# Fitting a minibinder to BlaI

A tyrosine on a loop stands out in this site, where nearly everything else is helical. It belongs to our target, the regulatory protein BlaI from Porphyromonadaceae, and facing it is a 75-residue minibinder with two helices.

Here is the target: MIQLTEQEEEIMRLVWSVKEPFTVRDVLWKLPTPQLPYTTLASIVKNIESKGYLSSVLNGKTREYKVLISRNQYMKASIRRLVQNYFQGSYSNLVQQFAQEEYLSPKELQELIDLIEEGKK

And here is the starting binder: SASEMGMMKLEQMQKYAELLAKLQEKLSELEERREEGGSEEIEEKIEKVKEAMRRIRMKFAEALRQFIRLMKMLD

Folding the sequences together gives this model.
Amino acid sequence: MIQLTEQEEEIMRLVWSVKEPFTVRDVLWKLPTPQLPYTTLASIVKNIESKGYLSSVLNGKTREYKVLISRNQYMKASIRRLVQNYFQGSYSNLVQQFAQEEYLSPKELQELIDLIEEGKK
Amino acid sequence: SASEMGMMKLEQMQKYAELLAKLQEKLSELEERREEGGSEEIEEKIEKVKEAMRRIRMKFAEALRQFIRLMKMLD
């Protein structure tokens, strides 16, 4: 799963709250003030689509989008990436840091590992 | 919602992990200075950084626990 930028993630959070199919204007109306310009938002949505999170079809002159990656799928991929980036991709390193200090139980650590392995599907 | 709350916990964990990485970098710098010539001041700074790291690990663990719980609710 290709990583979203911080700005792309902020926009995608709004996208997950909007009914499908949606247009760039539907997302624009949901933006907090001050709003991004339409053309900037359209570019961001296009980039999100190019990363595989959205698909679209042209309906007349209006491009309509659908979500390909759910919020839950994104969260599973994100926790895996976090472990890879900050714990050297090592469940052993994660376990050593958190189980050694009794921050997390062996059961809780196994549940995390299961979540990460499930996200590979 | 549980889904939105999961995103919030994930964001918290990301921020704590970034802070832990910065604190680890600082700790490594202090340990290098200690090897070049230790002092009571350097030892005190090392302990303060370690203490901060312990507190952030606790916060990370709590956020992770809540995230796991929320993800189970969404299954």
């Amino acid at each position: 799963m290709i990583q979203l930028t911080e700005q792309e993630e902020e926009i995608m959070r709004l996208v997950w709250s909007v009914k499908e199919p949606f247009t760039v204007r539907d997302v624009l109306w949901k933006l907090p003030t001050p709003q991004l310009p339409y053309t900037t938002l359209a570019s961001i949505v296009k980039n999100i689509e190019s990363k595989g999170y959205l698909s679209s079809v042209l309906n007349g002159k209006t491009r309509e989008y659908k979500v390909l990656i759910s919020r839950n799928q994104y969260m599973k991929a994100s926790i895996r990436r976090l472990v890879q980036n900050y714990f050297q991709g090592s469940y052993s390193n994660l376990v050593q840091q958190f189980a050694q200090e009794e921050y997390l139980s062996p059961k809780e650590l196994q549940e995390l590992i299961d979540l990460i392995e499930e996200g590979k599907k | 919602s549980a889904s939105e709350m999961g995103m919030m916990k994930l964001e918290q964990m990301q921020k704590y992990a970034e802070l832990l990485a910065k604190l680890q970098e600082k700790l490594s710098e202090l340990e290098e200075r200690r090897e070049e010539g230790g002092s009571e001041e350097i030892e005190e700074k090392i302990e303060k950084v370690k203490e901060a790291m312990r507190r952030i690990r606790m916060k990370f663990a709590e956020a992770l626990r809540q995230f796991i719980r929320l993800m189970k609710m969404l299954d």

All structures and binding effects are computed, not measured, and may be mistaken. Mutations are always in the binder, and each variant is made from, and compared with, the best design so far: the incumbent.

## F60M + I68Q + D75T

We begin on the binder's second helix and tail. Phe60 rests against the target's Leu82, Phe87 and Phe98, Ile68 against its Glu111 and Leu112, and Asp75 pairs with its Lys76.

Once these mutations are made, the predicted interaction is severely undermined. No reliable placement emerges, so we cannot read new contacts or assign blame. The starting design stays.

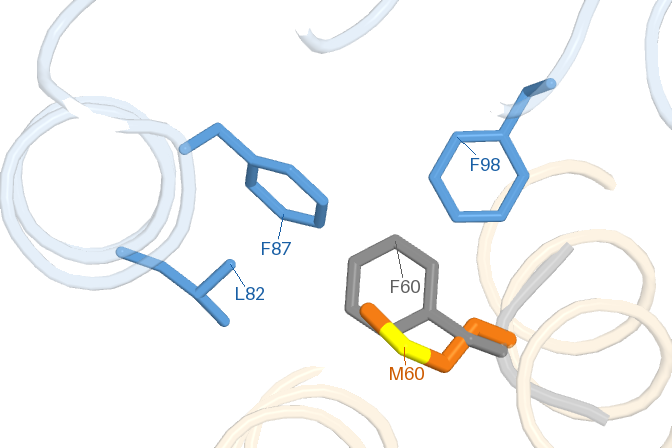
F60M, laid onto the earlier pose beside the target's Leu82, Phe87 and Phe98, with the old side chain gray, the new orange and the target blue. The close-ups each come from a single predicted structure, whose polar contacts are dashed; the text follows the consensus of the predictions, so the two can differ.

## E18A + I68A + K72L

Glu18 lies against the target's Tyr86, Ile68 spans its Glu111 and Leu112, and Lys72 forms a salt bridge with that same Glu111.

Predicted binding after these mutations: reduced. Ala18 only grazes the tyrosine, Ala68 keeps just the leucine, and Leu72 touches the glutamate without balancing its charge. Any of these losses could contribute.

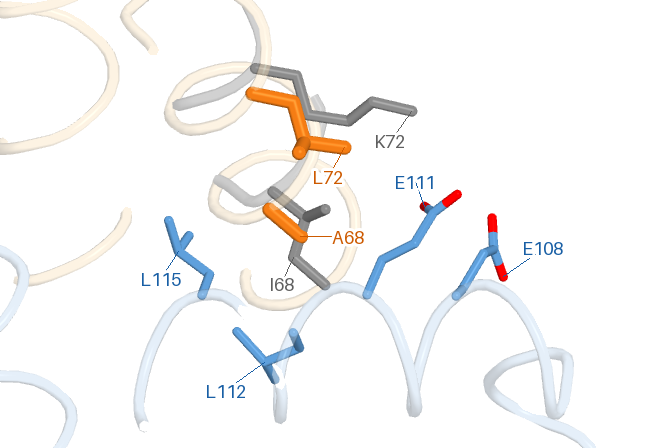
I68A and K72L near the target's Glu111 and Leu112.

## S3G + M13L

On the first helix, Ser3 hydrogen-bonds to the target's Arg71, and Met13 contacts its Ile79.

This binder is predicted to bind more strongly, and becomes the incumbent. Both new residues touch the target only lightly, while the binder's Ala17 gains the target's Leu82. Perhaps the helix settles better, but the contacts offer little explanation.

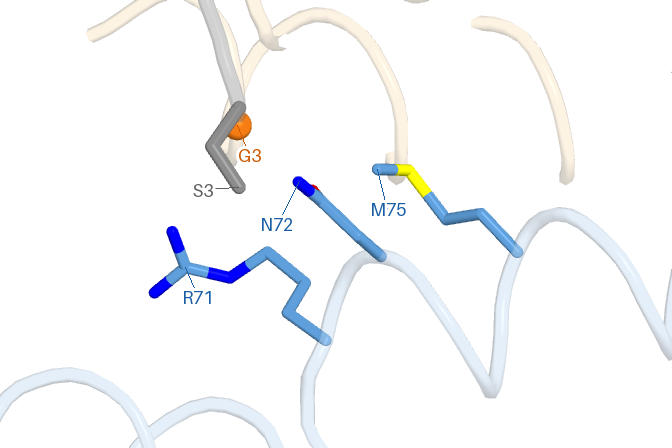
S3G beside the target's Arg71, Asn72 and Met75.

## E4Y + F60V

Glu4 just brushes the target's Arg71, while Phe60 sits among its Leu82, Phe87 and Phe98.

E4Y + F60V is expected to weaken binding. Tyr4 remains peripheral, and Val60 reaches only the target's Phe98. Valine is probably too short to fill this hydrophobic patch.

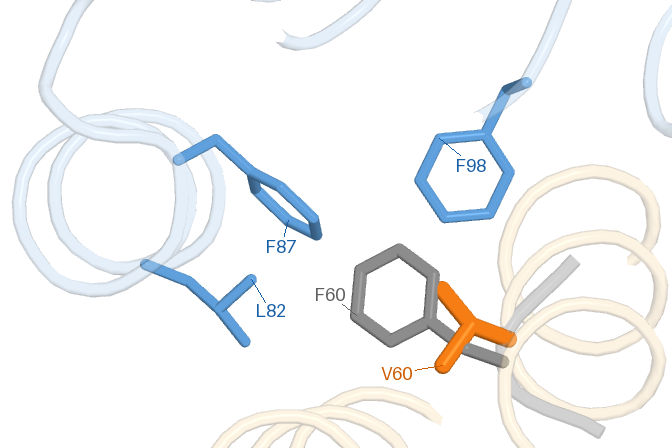
F60V with the target's Leu82, Phe87 and Phe98.

## E11D + R57F

Glu11 pairs with the target's Arg13. Arg57 hydrogen-bonds to the target's Gln97 and lies along its Phe98 and Tyr103.

These mutations have essentially no effect on predicted binding, and the incumbent stays. Asp11 keeps the salt bridge, though near the target's like-charged Glu9. Phe57 retains the same neighbors without the hydrogen bond, suggesting that a flat ring can substitute for arginine here.

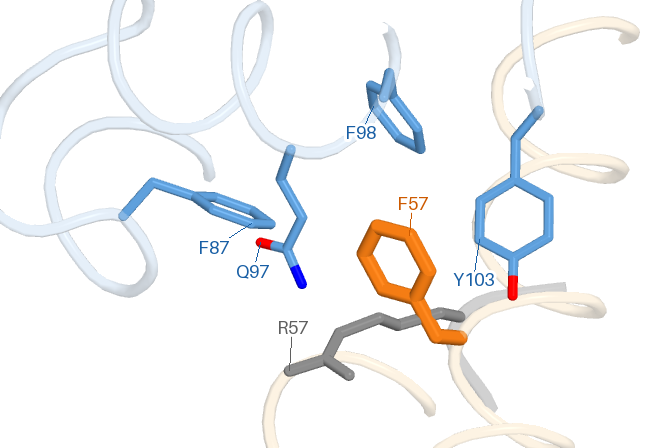
R57F among the target's Gln97, Phe98 and Tyr103.

## G3W + M71D

Gly3 skims the target's Arg71 and Met75. The binder's Met71 nestles against the target's Met75, Lys76 and Leu115.

Once both are replaced, the modelled interaction is undermined. Trp3 makes broad contact, including the target's Arg13 and Trp16, but the binder's Met7 loses those very partners. Asp71 meanwhile puts a charge against greasy side chains. Both displacement and desolvation are plausible costs.

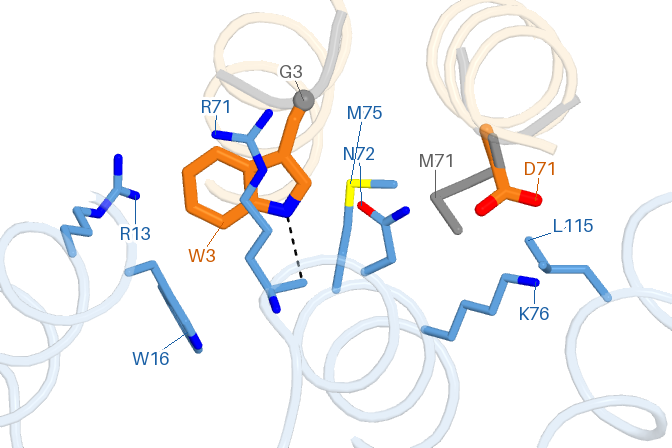
G3W and M71D with the target's Arg13, Trp16, Arg71, Met75 and Leu115.

## G3T + I68T

Again we take Gly3, lightly touching the target's Arg71 and Met75, now with Ile68, which covers its Glu111 and Leu112.

Predicted binding after this pair: sharply reduced. Thr3 meets the arginine, while Thr68 keeps the glutamate and loses the leucine. Giving up hydrophobic contact for a small polar group may be the problem, though Thr3 could share responsibility.

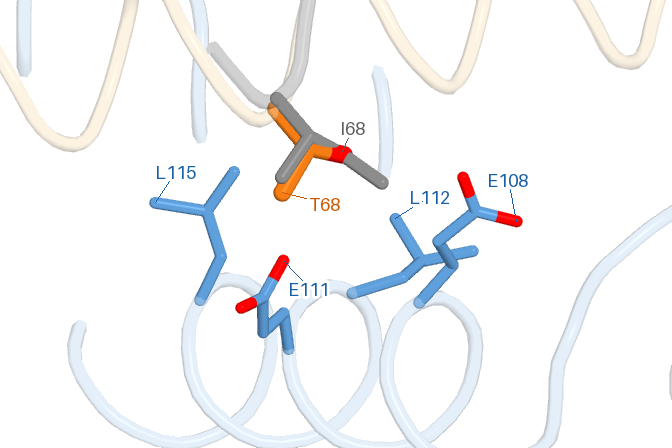
I68T near the target's Glu111 and Leu112.

## L10Q + R57F

Leu10 sits against the target's Met75 and Ser78, and Arg57 against its Gln97, Phe98 and Tyr103.

This binder is computed to bind far more weakly than the incumbent. Gln10 gains a hydrogen bond to the target's Glu9 but leaves the methionine, and Phe57 trades the target's Phe98 for Phe87. Since R57F was tolerated earlier, suspicion falls on the polar glutamine.

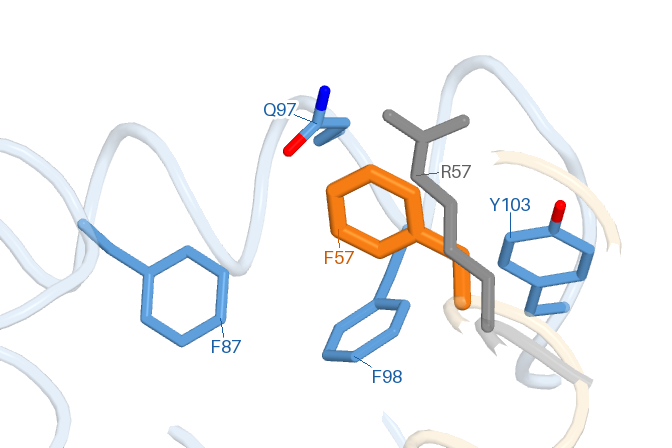
R57F with the target's Phe87, Gln97, Phe98 and Tyr103.

## R65Y + M71F

Arg65 hydrogen-bonds to the backbone of the target's loop tyrosine, Tyr103, and forms a salt bridge with its Glu108. Met71 contacts the target's Met75, Lys76 and Leu115.

R65Y + M71F is expected to weaken binding greatly. Tyr65 hydrogen-bonds to the target's Glu111 but supplies neither original bond, and Phe71 leaves the methionine and leucine. Both rings seem poor replacements for flexible chains.

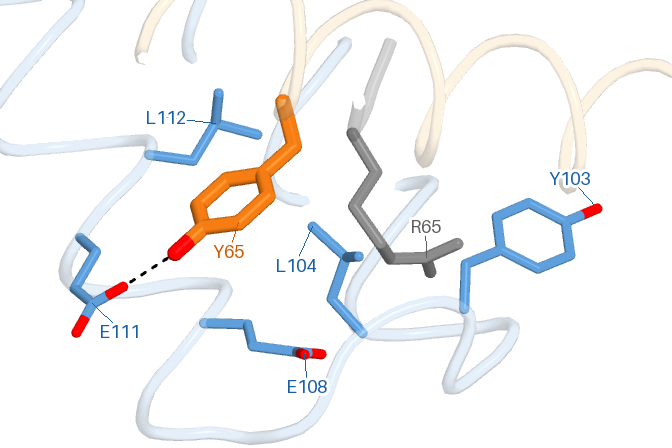
R65Y near the target's Tyr103, Glu108 and Glu111.

## R54S + R57I

Arg54 hardly reaches the target's Tyr103, whereas Arg57 engages its Gln97, Phe98 and Tyr103.

These mutations weaken predicted binding. Ser54 stays marginal, and Ile57 loses both the hydrogen bond and the target's Phe98. A short, branched side chain may cover these aromatics less well than a long or flat one.

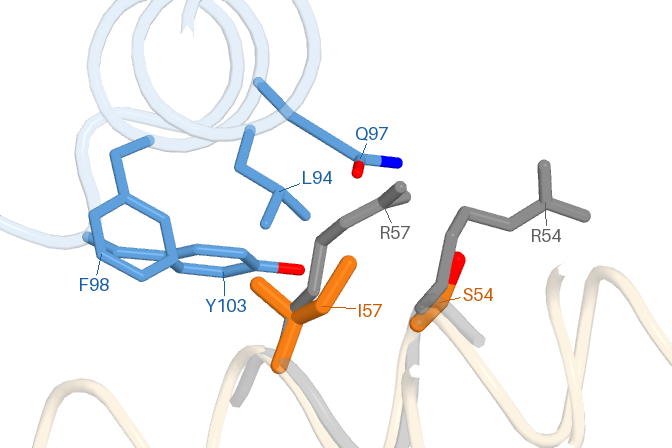
R57I and R54S beside the target's Gln97, Phe98 and Tyr103.

## A17L + R65Y

Ala17 fits against the target's Leu82 and Tyr86, and Arg65 links its Tyr103 backbone and Glu108.

Once these mutations are made, the predicted interaction is badly undermined. Leu17 finds no additional partners, and Tyr65 merely leans on the glutamate. Both R65Y variants fall steeply, which points to the arginine's charge and backbone bond, although neither isolates it.

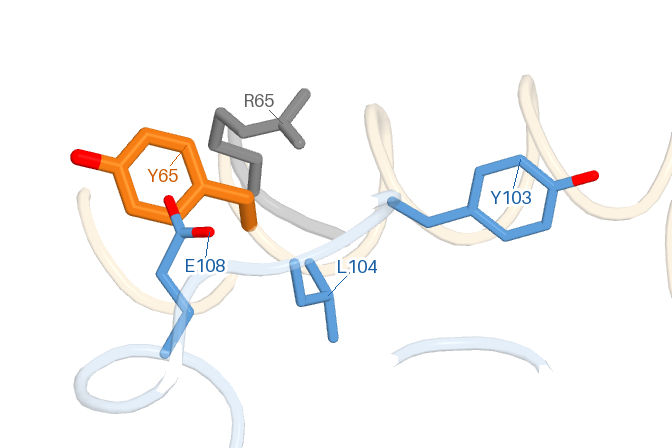
R65Y with the target's Tyr103, Leu104 and Glu108.

## E11D + Q14W + M58T

Glu11 pairs with the target's Arg13, Gln14 scarcely touches its Leu82, and Met58 rests on its Tyr103.

Predicted binding after this trio: improved, giving us a new incumbent with all three mutations. Trp14 spreads over the target's Arg81, Leu82 and Tyr86 and hydrogen-bonds to its Ser78. Asp11 keeps the salt bridge, and Thr58 largely withdraws. The indole, offering both a broad face and an NH donor, is the likeliest contributor, though it is not tested alone.

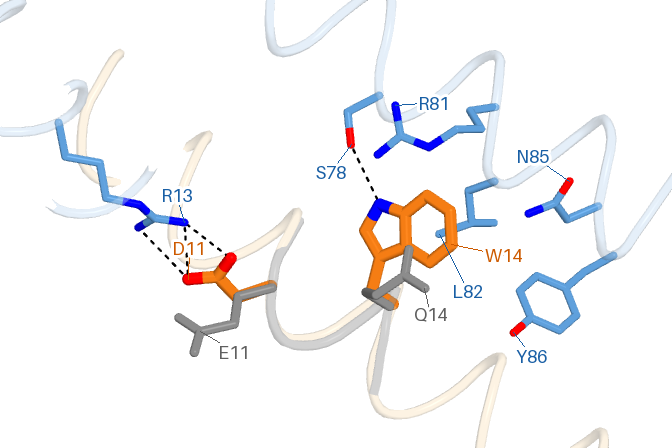
Q14W and E11D with the target's Arg13, Ser78, Arg81, Leu82 and Tyr86.

## G6A + K26R + E44K

Gly6 grazes the target's Met75, while Lys26 and Glu44 have no lasting contact with the target.

This binder is predicted to bind about as strongly as the incumbent, which we keep. Ala6 now rests on the methionine, but the binder's Met7 loses the target's Trp16, perhaps an even trade. The other mutations stay outside the interface.

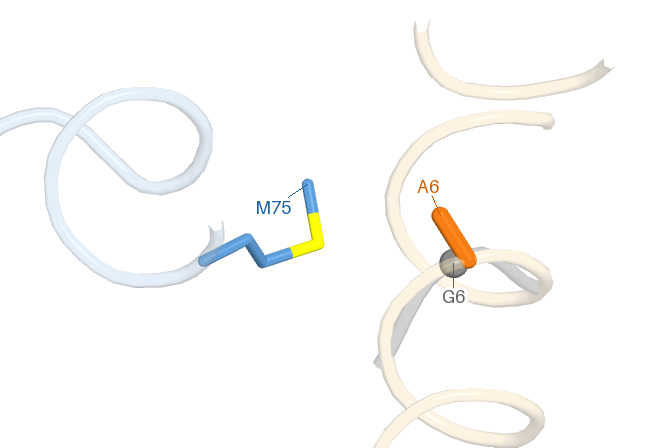
G6A beside the target's Met75.

## G3N + L10V

Gly3 is just within reach of the target's Arg71 and Met75, and Leu10 covers its Met75, Ser78 and Ile79.

G3N + L10V is expected to weaken binding. Asn3 meets the arginine, Val10 loses the serine, and the binder's Met7 slips off the target's Trp16. Valine's shorter reach and poorer fit in helices could both matter, as could added bulk at position 3.

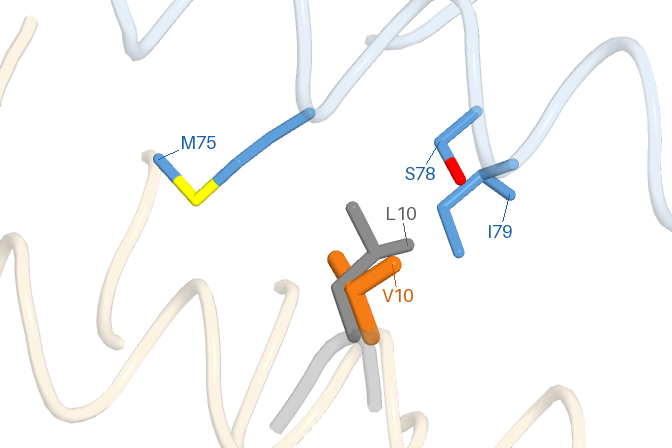
L10V with the target's Met75, Ser78 and Ile79.

## F67L + M71H

Phe67 and Met71 share the target's Met75 and Leu115; the former also touches its Ile79, the latter its Lys76.

These mutations greatly weaken predicted binding. Leu67 keeps only the isoleucine and His71 only the leucine. Neither covers the target's Met75, so a smaller residue and a more polar one probably leave this hydrophobic patch underfilled.

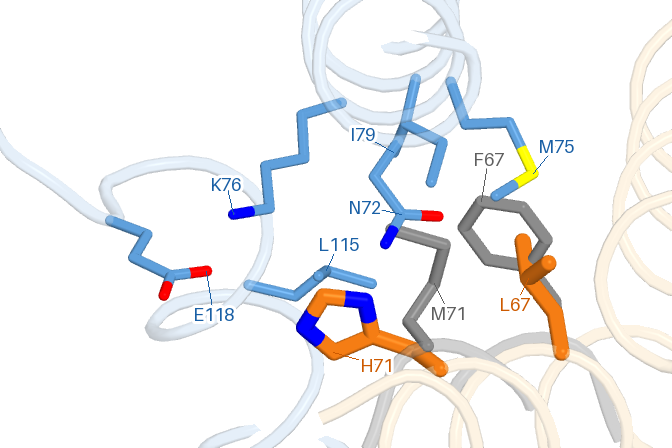
M71H and F67L around the target's Met75, Lys76, Ile79 and Leu115.

## M7F + E18G + F60Y

Met7 lies among the target's Arg13, Trp16, Arg71, Tyr74 and Met75. Glu18 brushes the target's Tyr86, and Phe60 meets its Leu82, Phe87 and Phe98.

Once all three change, the modelled interaction is severely undermined. Yet every partner is retained, so the contacts do not explain it. A buried hydroxyl on Tyr60, a helix loosened by Gly18 or crowding by Phe7 are all possibilities.

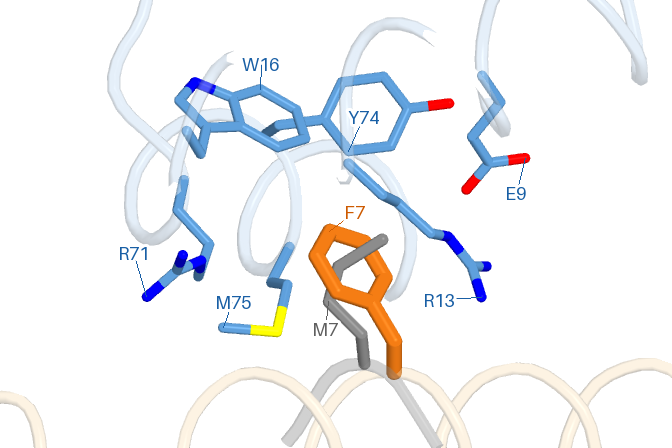
M7F among the target's Arg13, Trp16, Arg71, Tyr74 and Met75.

## D11E + R57L + A61V

Asp11 pairs with the target's Arg13, Arg57 lies along its Phe98 and Tyr103, and Ala61 tucks against its Tyr103 and Leu104.

Predicted binding after these mutations: greatly reduced, with no dependable pose to inspect. Glu11 served in earlier incumbents, so the likelier trouble is near the target's loop, where valine may crowd and leucine may fall short.

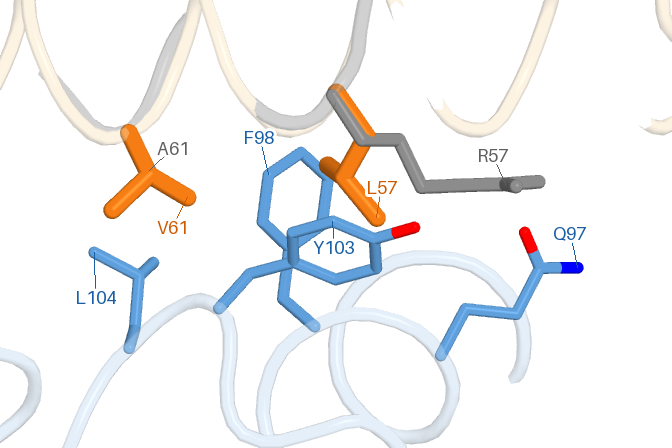
R57L and A61V, laid onto the earlier pose near the target's Phe98, Tyr103 and Leu104.

## A61K + I68V

Ala61 sits against the target's Tyr103 and Leu104, and Ile68 now touches just its Leu112.

This binder is computed to bind far more weakly. Val68 keeps its partner, but the pose shifts: Lys61 meets the target's Phe98, and the binder's Arg57 and Leu64 lose the loop. A long, charged chain probably cannot fit where alanine did.

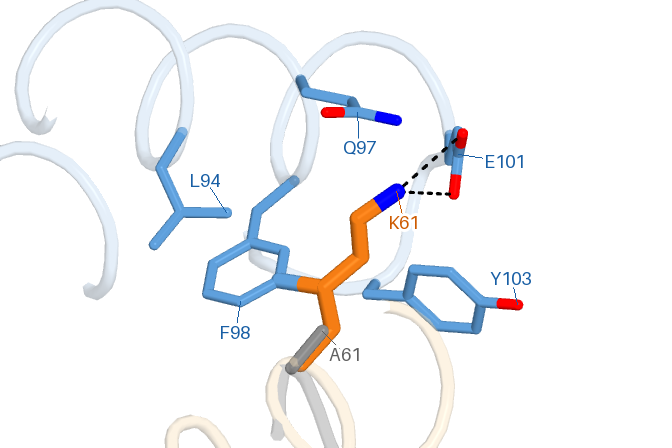
A61K near the target's Phe98 and Tyr103, with the old binder laid onto the new pose.

## M7F + L20M + L74I

Met7 occupies the patch around the target's Trp16 and Tyr74, Leu20 skims its Phe98, and Leu74 rests on its Asn72.

M7F + L20M + L74I is expected to weaken binding. Phe7 and Ile74 keep their partners, while Met20 loses its faint contact. The contacts explain little, though both M7F variants fare poorly, hinting that flexible methionine fits better.

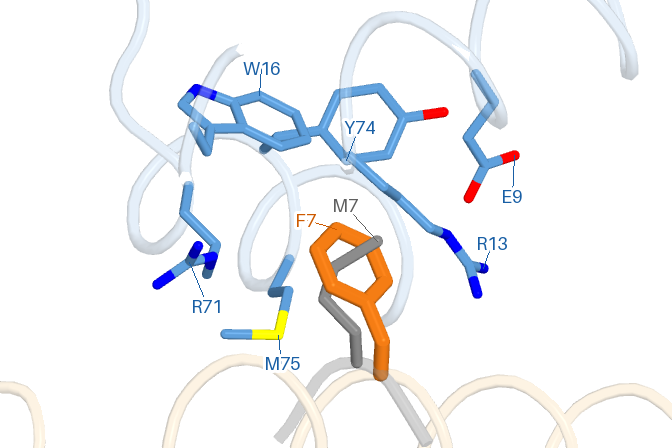
M7F with the target's Arg13, Trp16, Arg71, Tyr74 and Met75.

## What this target asks of a binder

Our best design carries S3G + E11D + M13L + Q14W + M58T. It is predicted to bind far better than the start, with a confidently modelled interface.

Its sequence: SAGEMGMMKLDQLWKYAELLAKLQEKLSELEERREEGGSEEIEEKIEKVKEAMRRIRTKFAEALRQFIRLMKMLD

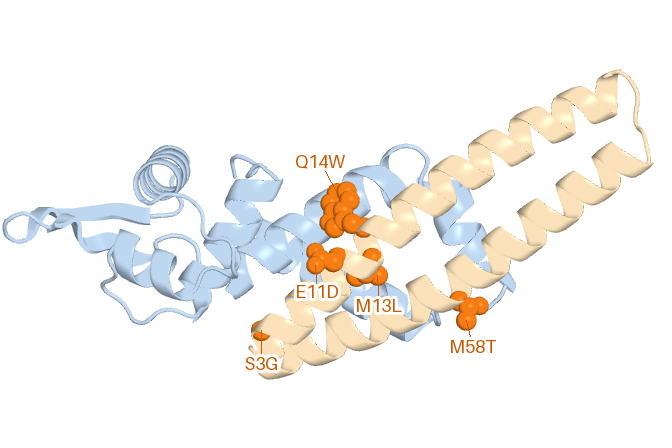
The final complex, with the target pale blue, the binder pale orange and side chains that differ from the start as orange spheres.

Because mutations always come in groups, individual preferences remain inferences. On the binder's first helix, the predictions favor glycine at 3, methionine at 7, leucine at 10 against the target's Met75 and Ile79, and an acid at 11 facing its Arg13. Tryptophan at 14 appears to suit the surface around the target's Leu82 and Tyr86.

On the second helix, they favor a hydrophobic stripe of Phe60, Leu64, Phe67, Ile68 and Met71, covering the target's Phe87, Phe98, Leu112, Met75 and Leu115. Around the target's Tyr103, they favor arginine or possibly phenylalanine at 57, a small alanine at 61, and Arg65 to bind both the loop backbone and Glu108. The binder's Lys72 and Asp75 add salt bridges to the target's Glu111 and Lys76.

The predictions discourage shrinking the hydrophobic stripe or making it polar, enlarging position 61, removing the charge at 65, and adding bulk that displaces a well-placed neighbor.